The target is the UPF0301 protein M9B40_02695 from Pseudomonadota.

Target sequence: MSNQNFFVNKFLYFLDKNTEDFFHDSLIYIFEHDQNGALGIIINKTIDIGEDKIFSSLNIESLKNKSQKNLLNGGPVDIDKLFIIHNSDDKESLCVKNGLNLTSSMNVVKNIASGKFKGKYKLAIGYCGWDSGQLDEEIANNSWFVIEHLPNFVFELNAEEIIPYLSKELGYDLRQILNSKDTTKH

Starting nanobody: EVQLVESGGGLVQPGGSLTLSCAASGFIFEIYIMAWYRQAPGKKRELVAGIYPDGGTKYMDSVKGRFTISRDNAKNSVYLQMNSLRAEDTAVYYCATGKPKNTRLILDESEMSLWGQGTLVTVSS

In silico complex, binder last:
Amino acid sequence: MSNQNFFVNKFLYFLDKNTEDFFHDSLIYIFEHDQNGALGIIINKTIDIGEDKIFSSLNIESLKNKSQKNLLNGGPVDIDKLFIIHNSDDKESLCVKNGLNLTSSMNVVKNIASGKFKGKYKLAIGYCGWDSGQLDEEIANNSWFVIEHLPNFVFELNAEEIIPYLSKELGYDLRQILNSKDTTKH
Amino acid sequence: EVQLVESGGGLVQPGGSLTLSCAASGFIFEIYIMAWYRQAPGKKRELVAGIYPDGGTKYMDSVKGRFTISRDNAKNSVYLQMNSLRAEDTAVYYCATGKPKNTRLILDESEMSLWGQGTLVTVSS
């Protein structure tokens, strides 16, 4: 019997002084974490690609008045794969209890493009993947600051607003955690 | 179809400058990590600089402060501005990208699946 902690429905903030790391200043939401590994999406960084460019590259007709939003840079793995983070009921989605839903369903993409999708969403390209035990080891080695927070802010804020928002909610500046050297409890 | 084409190499004196360019085609450039590698005669190919989709950059220690990587998504191009060139910078420079399968090795040579043909930079008096 395993006594592992799993971090599904939690946020991970990267703890590294090295500003050249890909994950510098990254906040990741965890959709899957089990004995086989973990999967997450970076939610606070964007790619300079609008939704309309993606819809046209997929030959999907979209509403003319649809607002052009930049996609999330979801992570470095499978960067040609589109993901939808959303809060709608959908049987083609991985649904996190009390959390966010994730799908790569083309039917959901088409409903978003046509305006038929009922709910809030963000599109992301790529994901963050961890092999079996890898995320557990990285957390044990203090590579990530674990944040538990209700996730609906993900849909209400632009990506660049997320770290300031969470810092205010938590009562300390996430970008300064390593500068304080202290692991203050908040 | 899918390719990277480098240009801008040449002969330059020590202390001089060059700008390398890499034009990408056949894929959605904005989502890719782009990198410059170099290989001097008889040496292993090494990462010079990388640039992430969000604009973050990484440099090898010996070029920090002298080289600048940048990208222009509208032109599907990545650049390497090389200043204060030294003889040890003499190499064939390669533009590269790929689809990493390991989150921690995203700029490792093993994760690069698309390479340009290279452009020679010679730093010599």

Every structure and outcome here comes from computational prediction, with nothing measured in an assay.

Problem. The binder, numbered sequentially along its chain, takes I to M at position 33, D to S at 54 and T to V at 103. I33 rests on target F22, D54 forms a salt bridge with target K45, and T103 touches target F23 and P76 while hydrogen bonding to the G129 backbone. Would dropping this variant mean missing a better predicted binder?

Solution. No, predicted binding declines sharply, so the starting nanobody remains the working design. No reliable pose emerges. Losing the salt bridge may contribute, but the three effects cannot be separated.

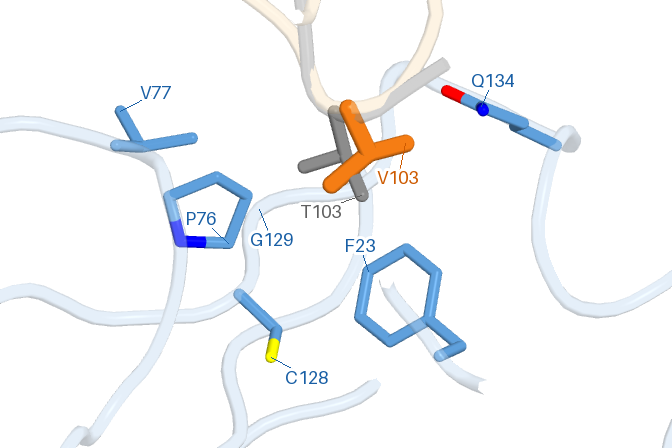
T to V at position 103, old side chain gray and new orange, with target F23, P76 and G129 in blue. The close-ups each come from a single predicted structure, whose polar contacts are dashed; the text counts only contacts that most of the models share.

Problem. Binder Y32 in CDR1 lies against target I79, while P53 in CDR2 grazes target F22, I47 and N73. Does Y to N at position 32, with P to R at 53, improve or spoil predicted binding?

Solution. It spoils it in the prediction, leaving the binder's placement uncertain. Asparagine may cover the hydrophobic target I79 less well than a ring does.

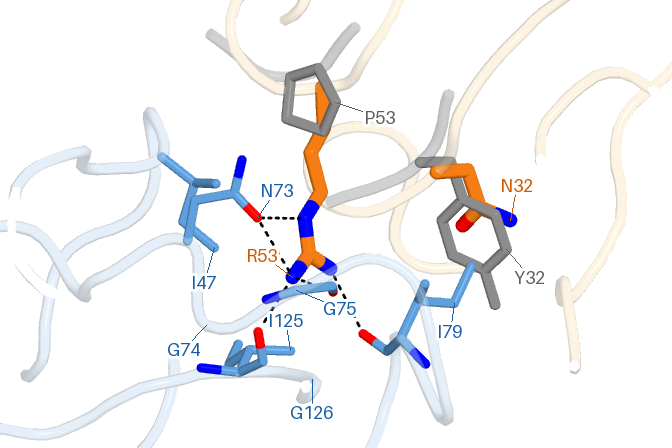
Y to N at position 32 and P to R at 53, with target I47, N73 and I79.

Problem. This variant has Y to V at position 32, Y to N at 52 and R to M at 104. Y32 meets target I79, Y52 contacts target F22 and hydrogen bonds to the E20 backbone, and R104 brushes target Q134 and E138. Does it hurt predicted binding?

Solution. Yes, modelled binding suffers badly, with no dependable pose. Removing two aromatic rings probably strips away useful packing.

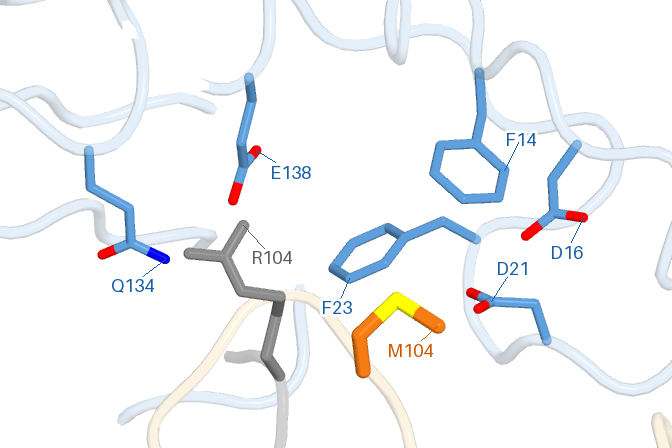
R to M at position 104, overlaid on the earlier pose, with target Q134 and E138.

Problem. Binder I31 sits against target I47 and I79, P100 skims target P76 to D78, and T103 meets target F23, P76 and G129. Is I to Y at position 31, with P to L at 100 and T to W at 103, an improvement?

Solution. No, a large regression is predicted. The new contacts are uncertain, but three bulkier side chains could crowd the interface.

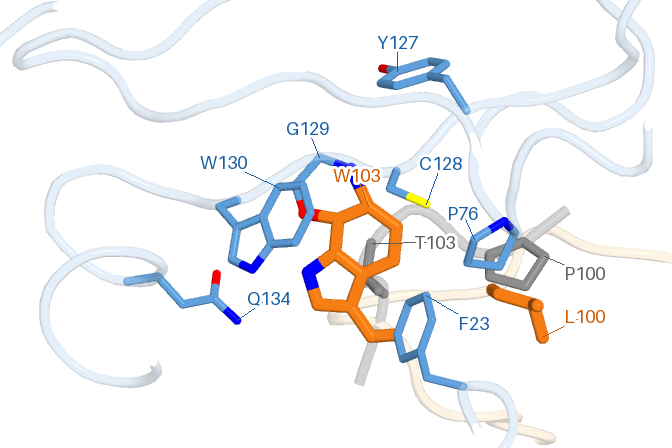
P to L at position 100 and T to W at 103, with target F23, P76 and G129.

Problem. Consider Y to V at position 52 and Y to E at 59. Both CDR2 residues hydrogen bond to target E20, Y59 through its own backbone, and Y52 also touches target F22. Would skipping this variant forfeit a gain?

Solution. No, expected binding falls steeply and no clear pose forms. Valine lacks tyrosine's hydroxyl, and the new glutamate may repel target E20.

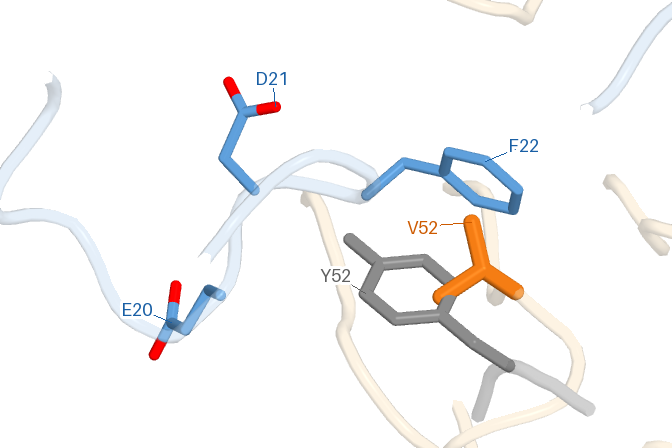
Y to V at position 52, with target E20, D21 and F22.

Problem. Binder Y52 engages target E20 and F22, while neighbouring P53 makes only glancing contact. Does Y to I at position 52, with P to I at 53, help or harm?

Solution. It greatly harms predicted binding. Without a trustworthy pose, the lost ring and an altered loop shape are only possible explanations.

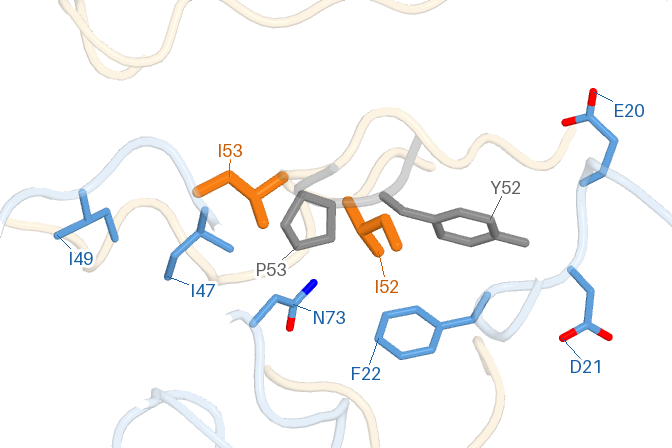
Y to I at position 52 and P to I at 53, with target E20, F22 and I47.

Problem. CDR1 takes E to K at position 30 and Y to R at 32. E30 touches target I49 and pairs with target K53, and Y32 covers target I79. Does predicted binding suffer?

Solution. Yes, severely, and the computed placement is unreliable. Lysine probably turns attraction to target K53 into repulsion, while arginine brings charge to a hydrophobic contact.

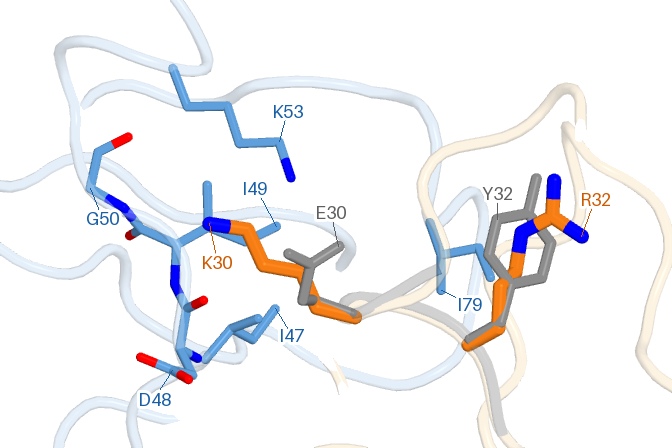
E to K at position 30 and Y to R at 32, overlaid on the earlier pose, with target I49, K53 and I79.

Problem. Binder I31 contacts target I47 and I79, I33 meets target F22, and P100 grazes target P76 to D78. Does I to Q at position 31, with I to L at 33 and P to Y at 100, represent an improvement?

Solution. No, it is a major predicted setback, without a settled pose. Polar glutamine may be a poor partner for the two target isoleucines.

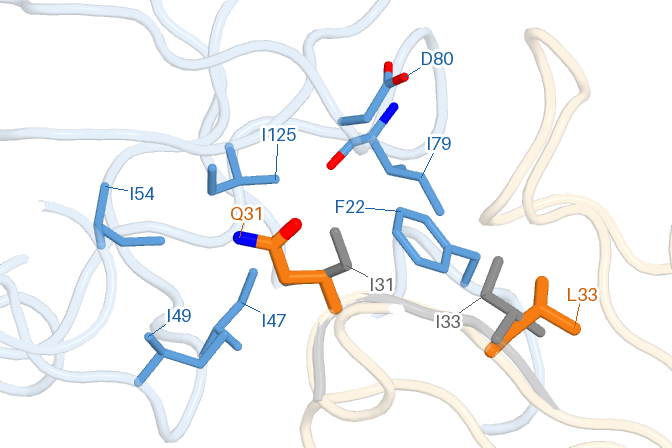
I to Q at position 31 and I to L at 33, overlaid on the earlier pose, with target F22, I47 and I79.

Problem. CDR3 takes K to S at position 101, T to F at 103 and L to F at 105. K101 brushes target V77, T103 meets target F23, P76 and G129, and L105 has no consistent partner. Would discarding this variant lose a better candidate?

Solution. No, computed binding drops heavily. The pose is unresolved, though phenylalanine at 103 may be too large to fit against the target backbone.

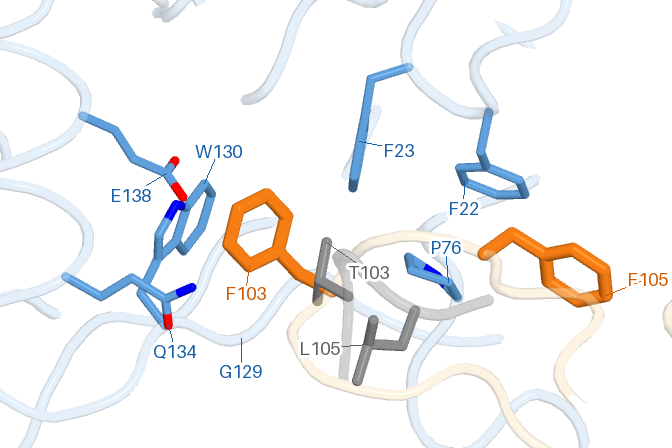
T to F at position 103 and L to F at 105, with target F23, P76 and G129.

Problem. Binder P100 lightly touches target P76 to D78, and T103 contacts target F23 and P76 and bonds to G129. Does P to S at position 100, with T to V at 103, improve or spoil the design?

Solution. Seemingly neither: predicted binding is about the same, and the mutations are not kept. S100 settles against target P76, while V103 retains threonine's packing without its hydrogen bond. Valine's similar size may suffice, or serine may offset a loss.

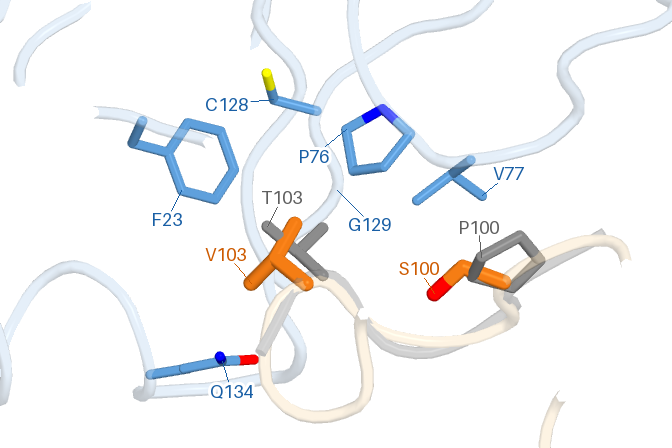
P to S at position 100 and T to V at 103, with target F23, P76 and V77.

Problem. Take K to E at position 99 and T to F at 103. K99 lies against target I79 and forms a salt bridge with target D80, and T103 meets target F23, P76 and G129. Does this pair hurt?

Solution. Yes, predicted binding is far weaker, with no credible pose. Glutamate likely repels target D80, and a large ring at 103 is again suspect.

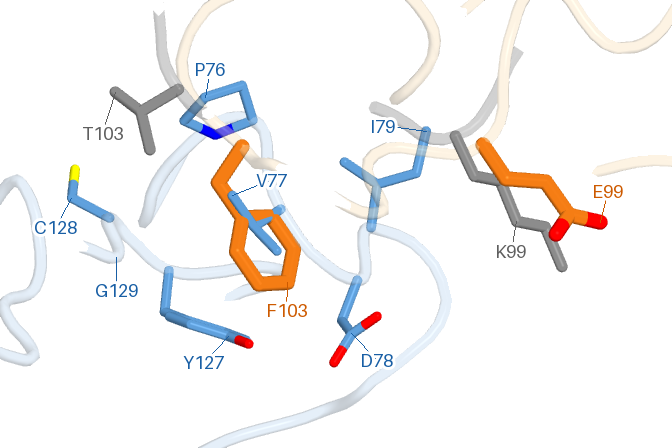
K to E at position 99 and T to F at 103, overlaid on the earlier pose, with target P76, I79 and G129.

Problem. Binder T57 grazes target E20, and T103 contacts target F23 and P76 and bonds to G129. Is T to S at position 57, with T to N at 103, an improvement?

Solution. Yes, a large predicted improvement, and this becomes the working design. S57 still only grazes target E20. N103 nestles against target F23, C128 and G129, bonding to the G129 backbone through both its side chain and its own backbone. Binder N102 gains hydrogen bonds to target D131 and Q134. The small amide probably seats CDR3 better, although neither mutation is tested alone.

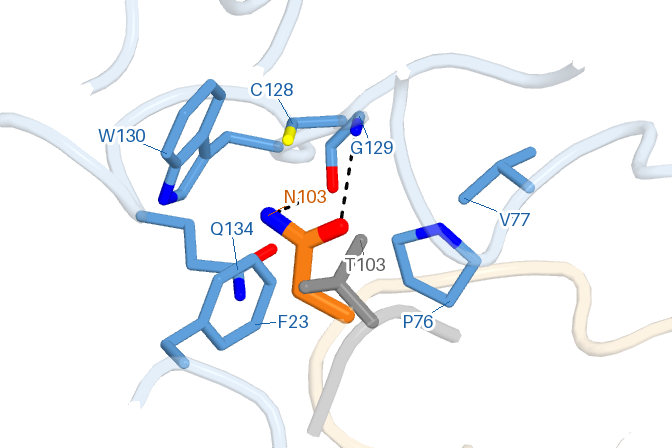
T to N at position 103, with target F23, C128 and G129.

Problem. The working design takes D to Y at position 54, S to Y at 57 and R to T at 104. D54 pairs with target K45, and S57 skims target E20. R104 now rests on target Q134 and forms salt bridges with target E137 and E138. Would omitting this variant sacrifice a gain?

Solution. No, modelled binding declines greatly and the placement is doubtful. Losing charge pairs in two loops is a plausible cause.

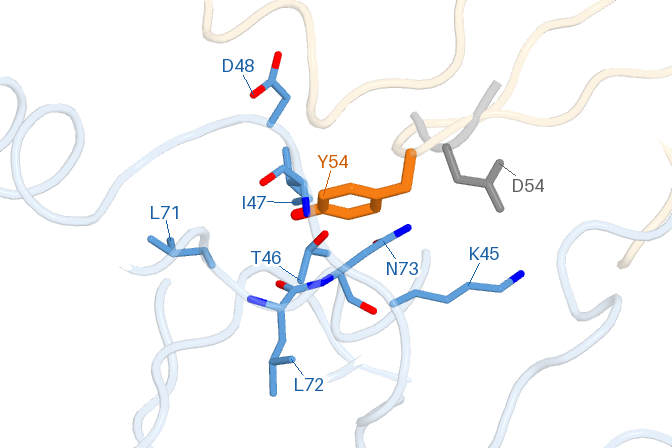
D to Y at position 54, overlaid on the earlier pose, with target K45 and I47.

Problem. Binder P100 brushes target P76 to D78, and I106 leans on target F22 and P76. Does P to T at position 100, with I to V at 106, help or harm?

Solution. It badly harms expected binding, leaving no reliable contacts to explain why. The shorter valine may fail to fill the hydrophobic space.

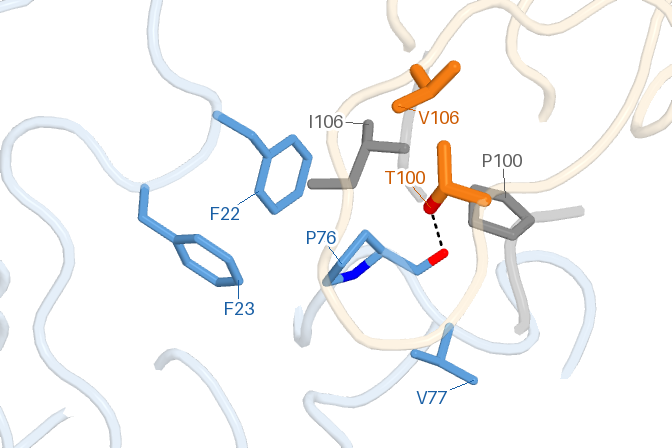
P to T at position 100 and I to V at 106, with target F22 and P76.

Problem. This variant has Y to F at position 52 and R to E at 104. Y52 touches target D21 and F22 and bonds to the E20 backbone, and R104 pairs with target E137 and E138. Does it weaken predicted binding?

Solution. Yes, greatly, and no convincing complex is computed. Phenylalanine lacks the bonding hydroxyl, and glutamate probably repels the target's acidic helix.

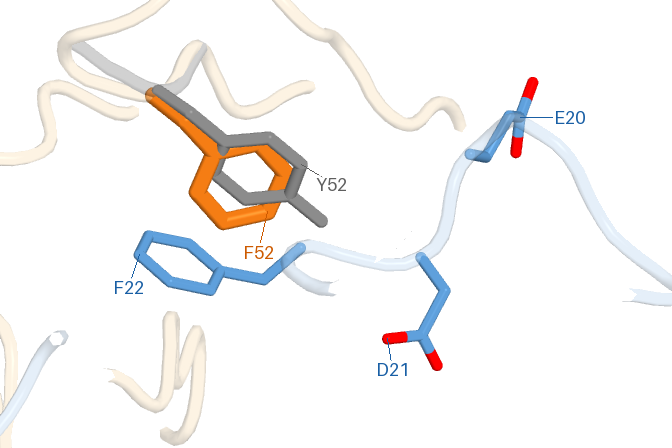
Y to F at position 52, overlaid on the earlier pose, with target E20, D21 and F22.

Problem. Binder E30 contacts target I49 and K53, and I106 contacts target F22 and P76. Is E to M at position 30, with I to M at 106, a step forward?

Solution. No, predicted binding takes a long step back, with no secure pose. Methionine cannot keep the salt bridge at 30 and may fit less snugly than branched isoleucine at 106.

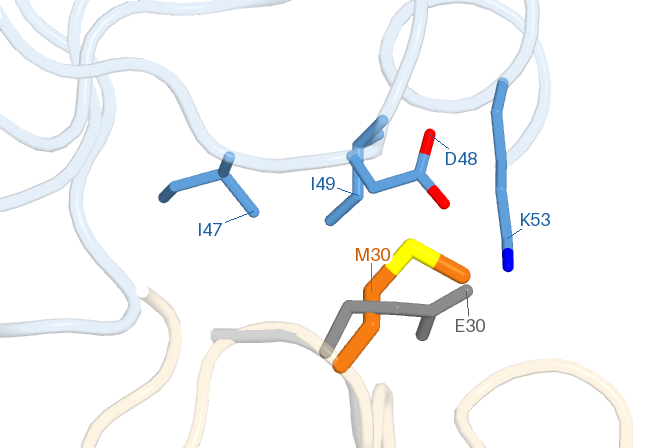
E to M at position 30, overlaid on the earlier pose, with target I49 and K53.

Problem. Consider Y to L at position 52, K to H at 58 and R to Q at 104. Y52 engages target E20 to F22, K58 touches target E20, and R104 pairs with target E137 and E138. Would dropping this variant mean missing a better candidate?

Solution. No, computed binding is much poorer. The geometry is uncertain, but losing a hydrogen bond and positive charges near acidic target residues could explain it.

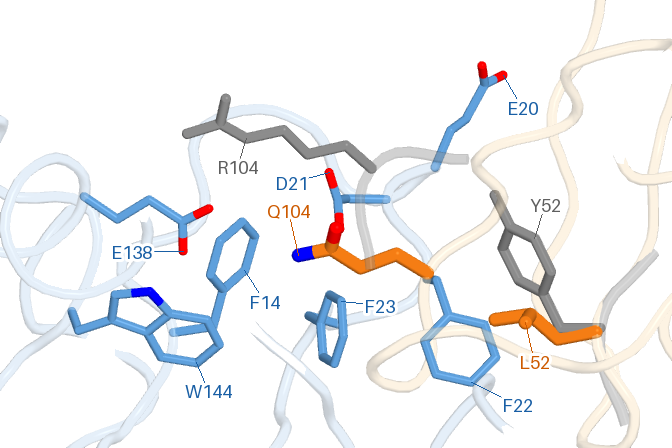
Y to L at position 52 and R to Q at 104, overlaid on the earlier pose, with target E20, F22 and E138.

Problem. Binder P100 skims target P76 to D78, K101 grazes target V77, and L107 has no lasting target contact. Does P to T at position 100, with K to S at 101 and L to F at 107, improve or spoil the design?

Solution. It improves predicted binding, and all three mutations join the working design. T100 rests on target P76 and makes a backbone-to-backbone hydrogen bond with target D78. S101 still grazes target V77, and F107 finds no regular partner. Binder I33 loses its packing with target F22, and D54 its salt bridge with target K45.

Replacing proline frees a backbone NH, which may permit the new bond. Yet the same mutation fares badly alongside valine at 106, so context appears to matter and no single change earns the credit.

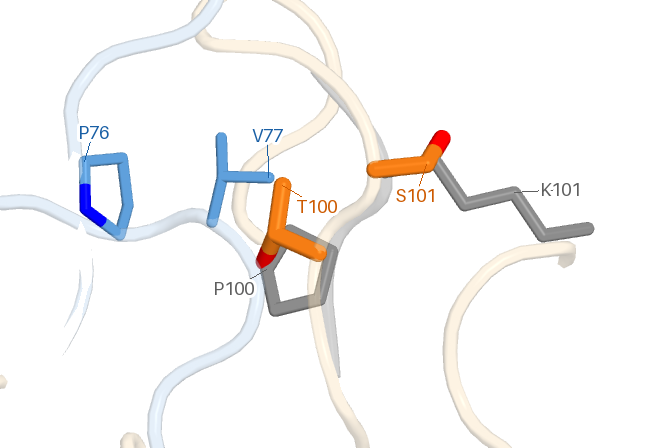
P to T at position 100 and K to S at 101, with target P76 and V77.

The best design overall carries S57, T100, S101, N103 and F107: EVQLVESGGGLVQPGGSLTLSCAASGFIFEIYIMAWYRQAPGKKRELVAGIYPDGGSKYMDSVKGRFTISRDNAKNSVYLQMNSLRAEDTAVYYCATGKTSNNRLIFDESEMSLWGQGTLVTVSS

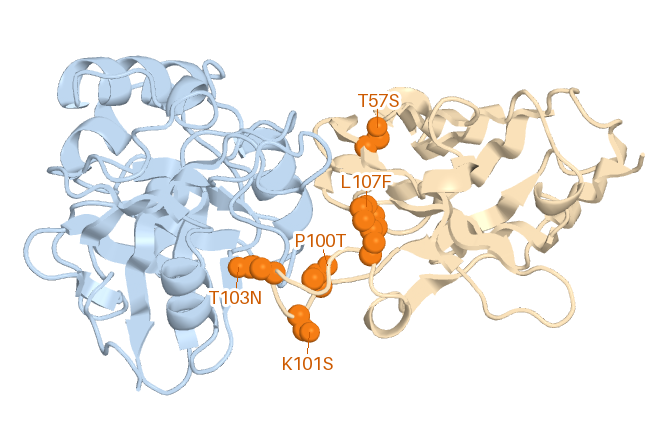
The final complex, target pale blue and binder pale orange, with side chains that differ from the start as orange spheres.

This design is predicted to bind far better than the start, with moderate confidence in its interface. Because every variant combines mutations, preferences at single positions are inferences.

In CDR3, the predictions favor compact polar residues: N103 and T100 against the target backbone at G129 and D78, and N102 beside target D131 and Q134. They favor hydrophobic packing from binder I31 on target I47 and I125, Y32 on target I79, and I106 on target F22 and P76. Binder Y52 offers both a ring and a hydroxyl to target E20 to F22, while the backbone of binder Y59 also holds target E20.

They also favor complementary charges: binder E30 with target K53, K64 with target E20, K99 with target D80, and R104 with target E137 and E138. They disfavor variants that reverse or remove the charges at 30, 99 or 104, replace the tyrosines at 32 or 52 or the isoleucines at 31 or 106, or put a large aromatic ring at 103.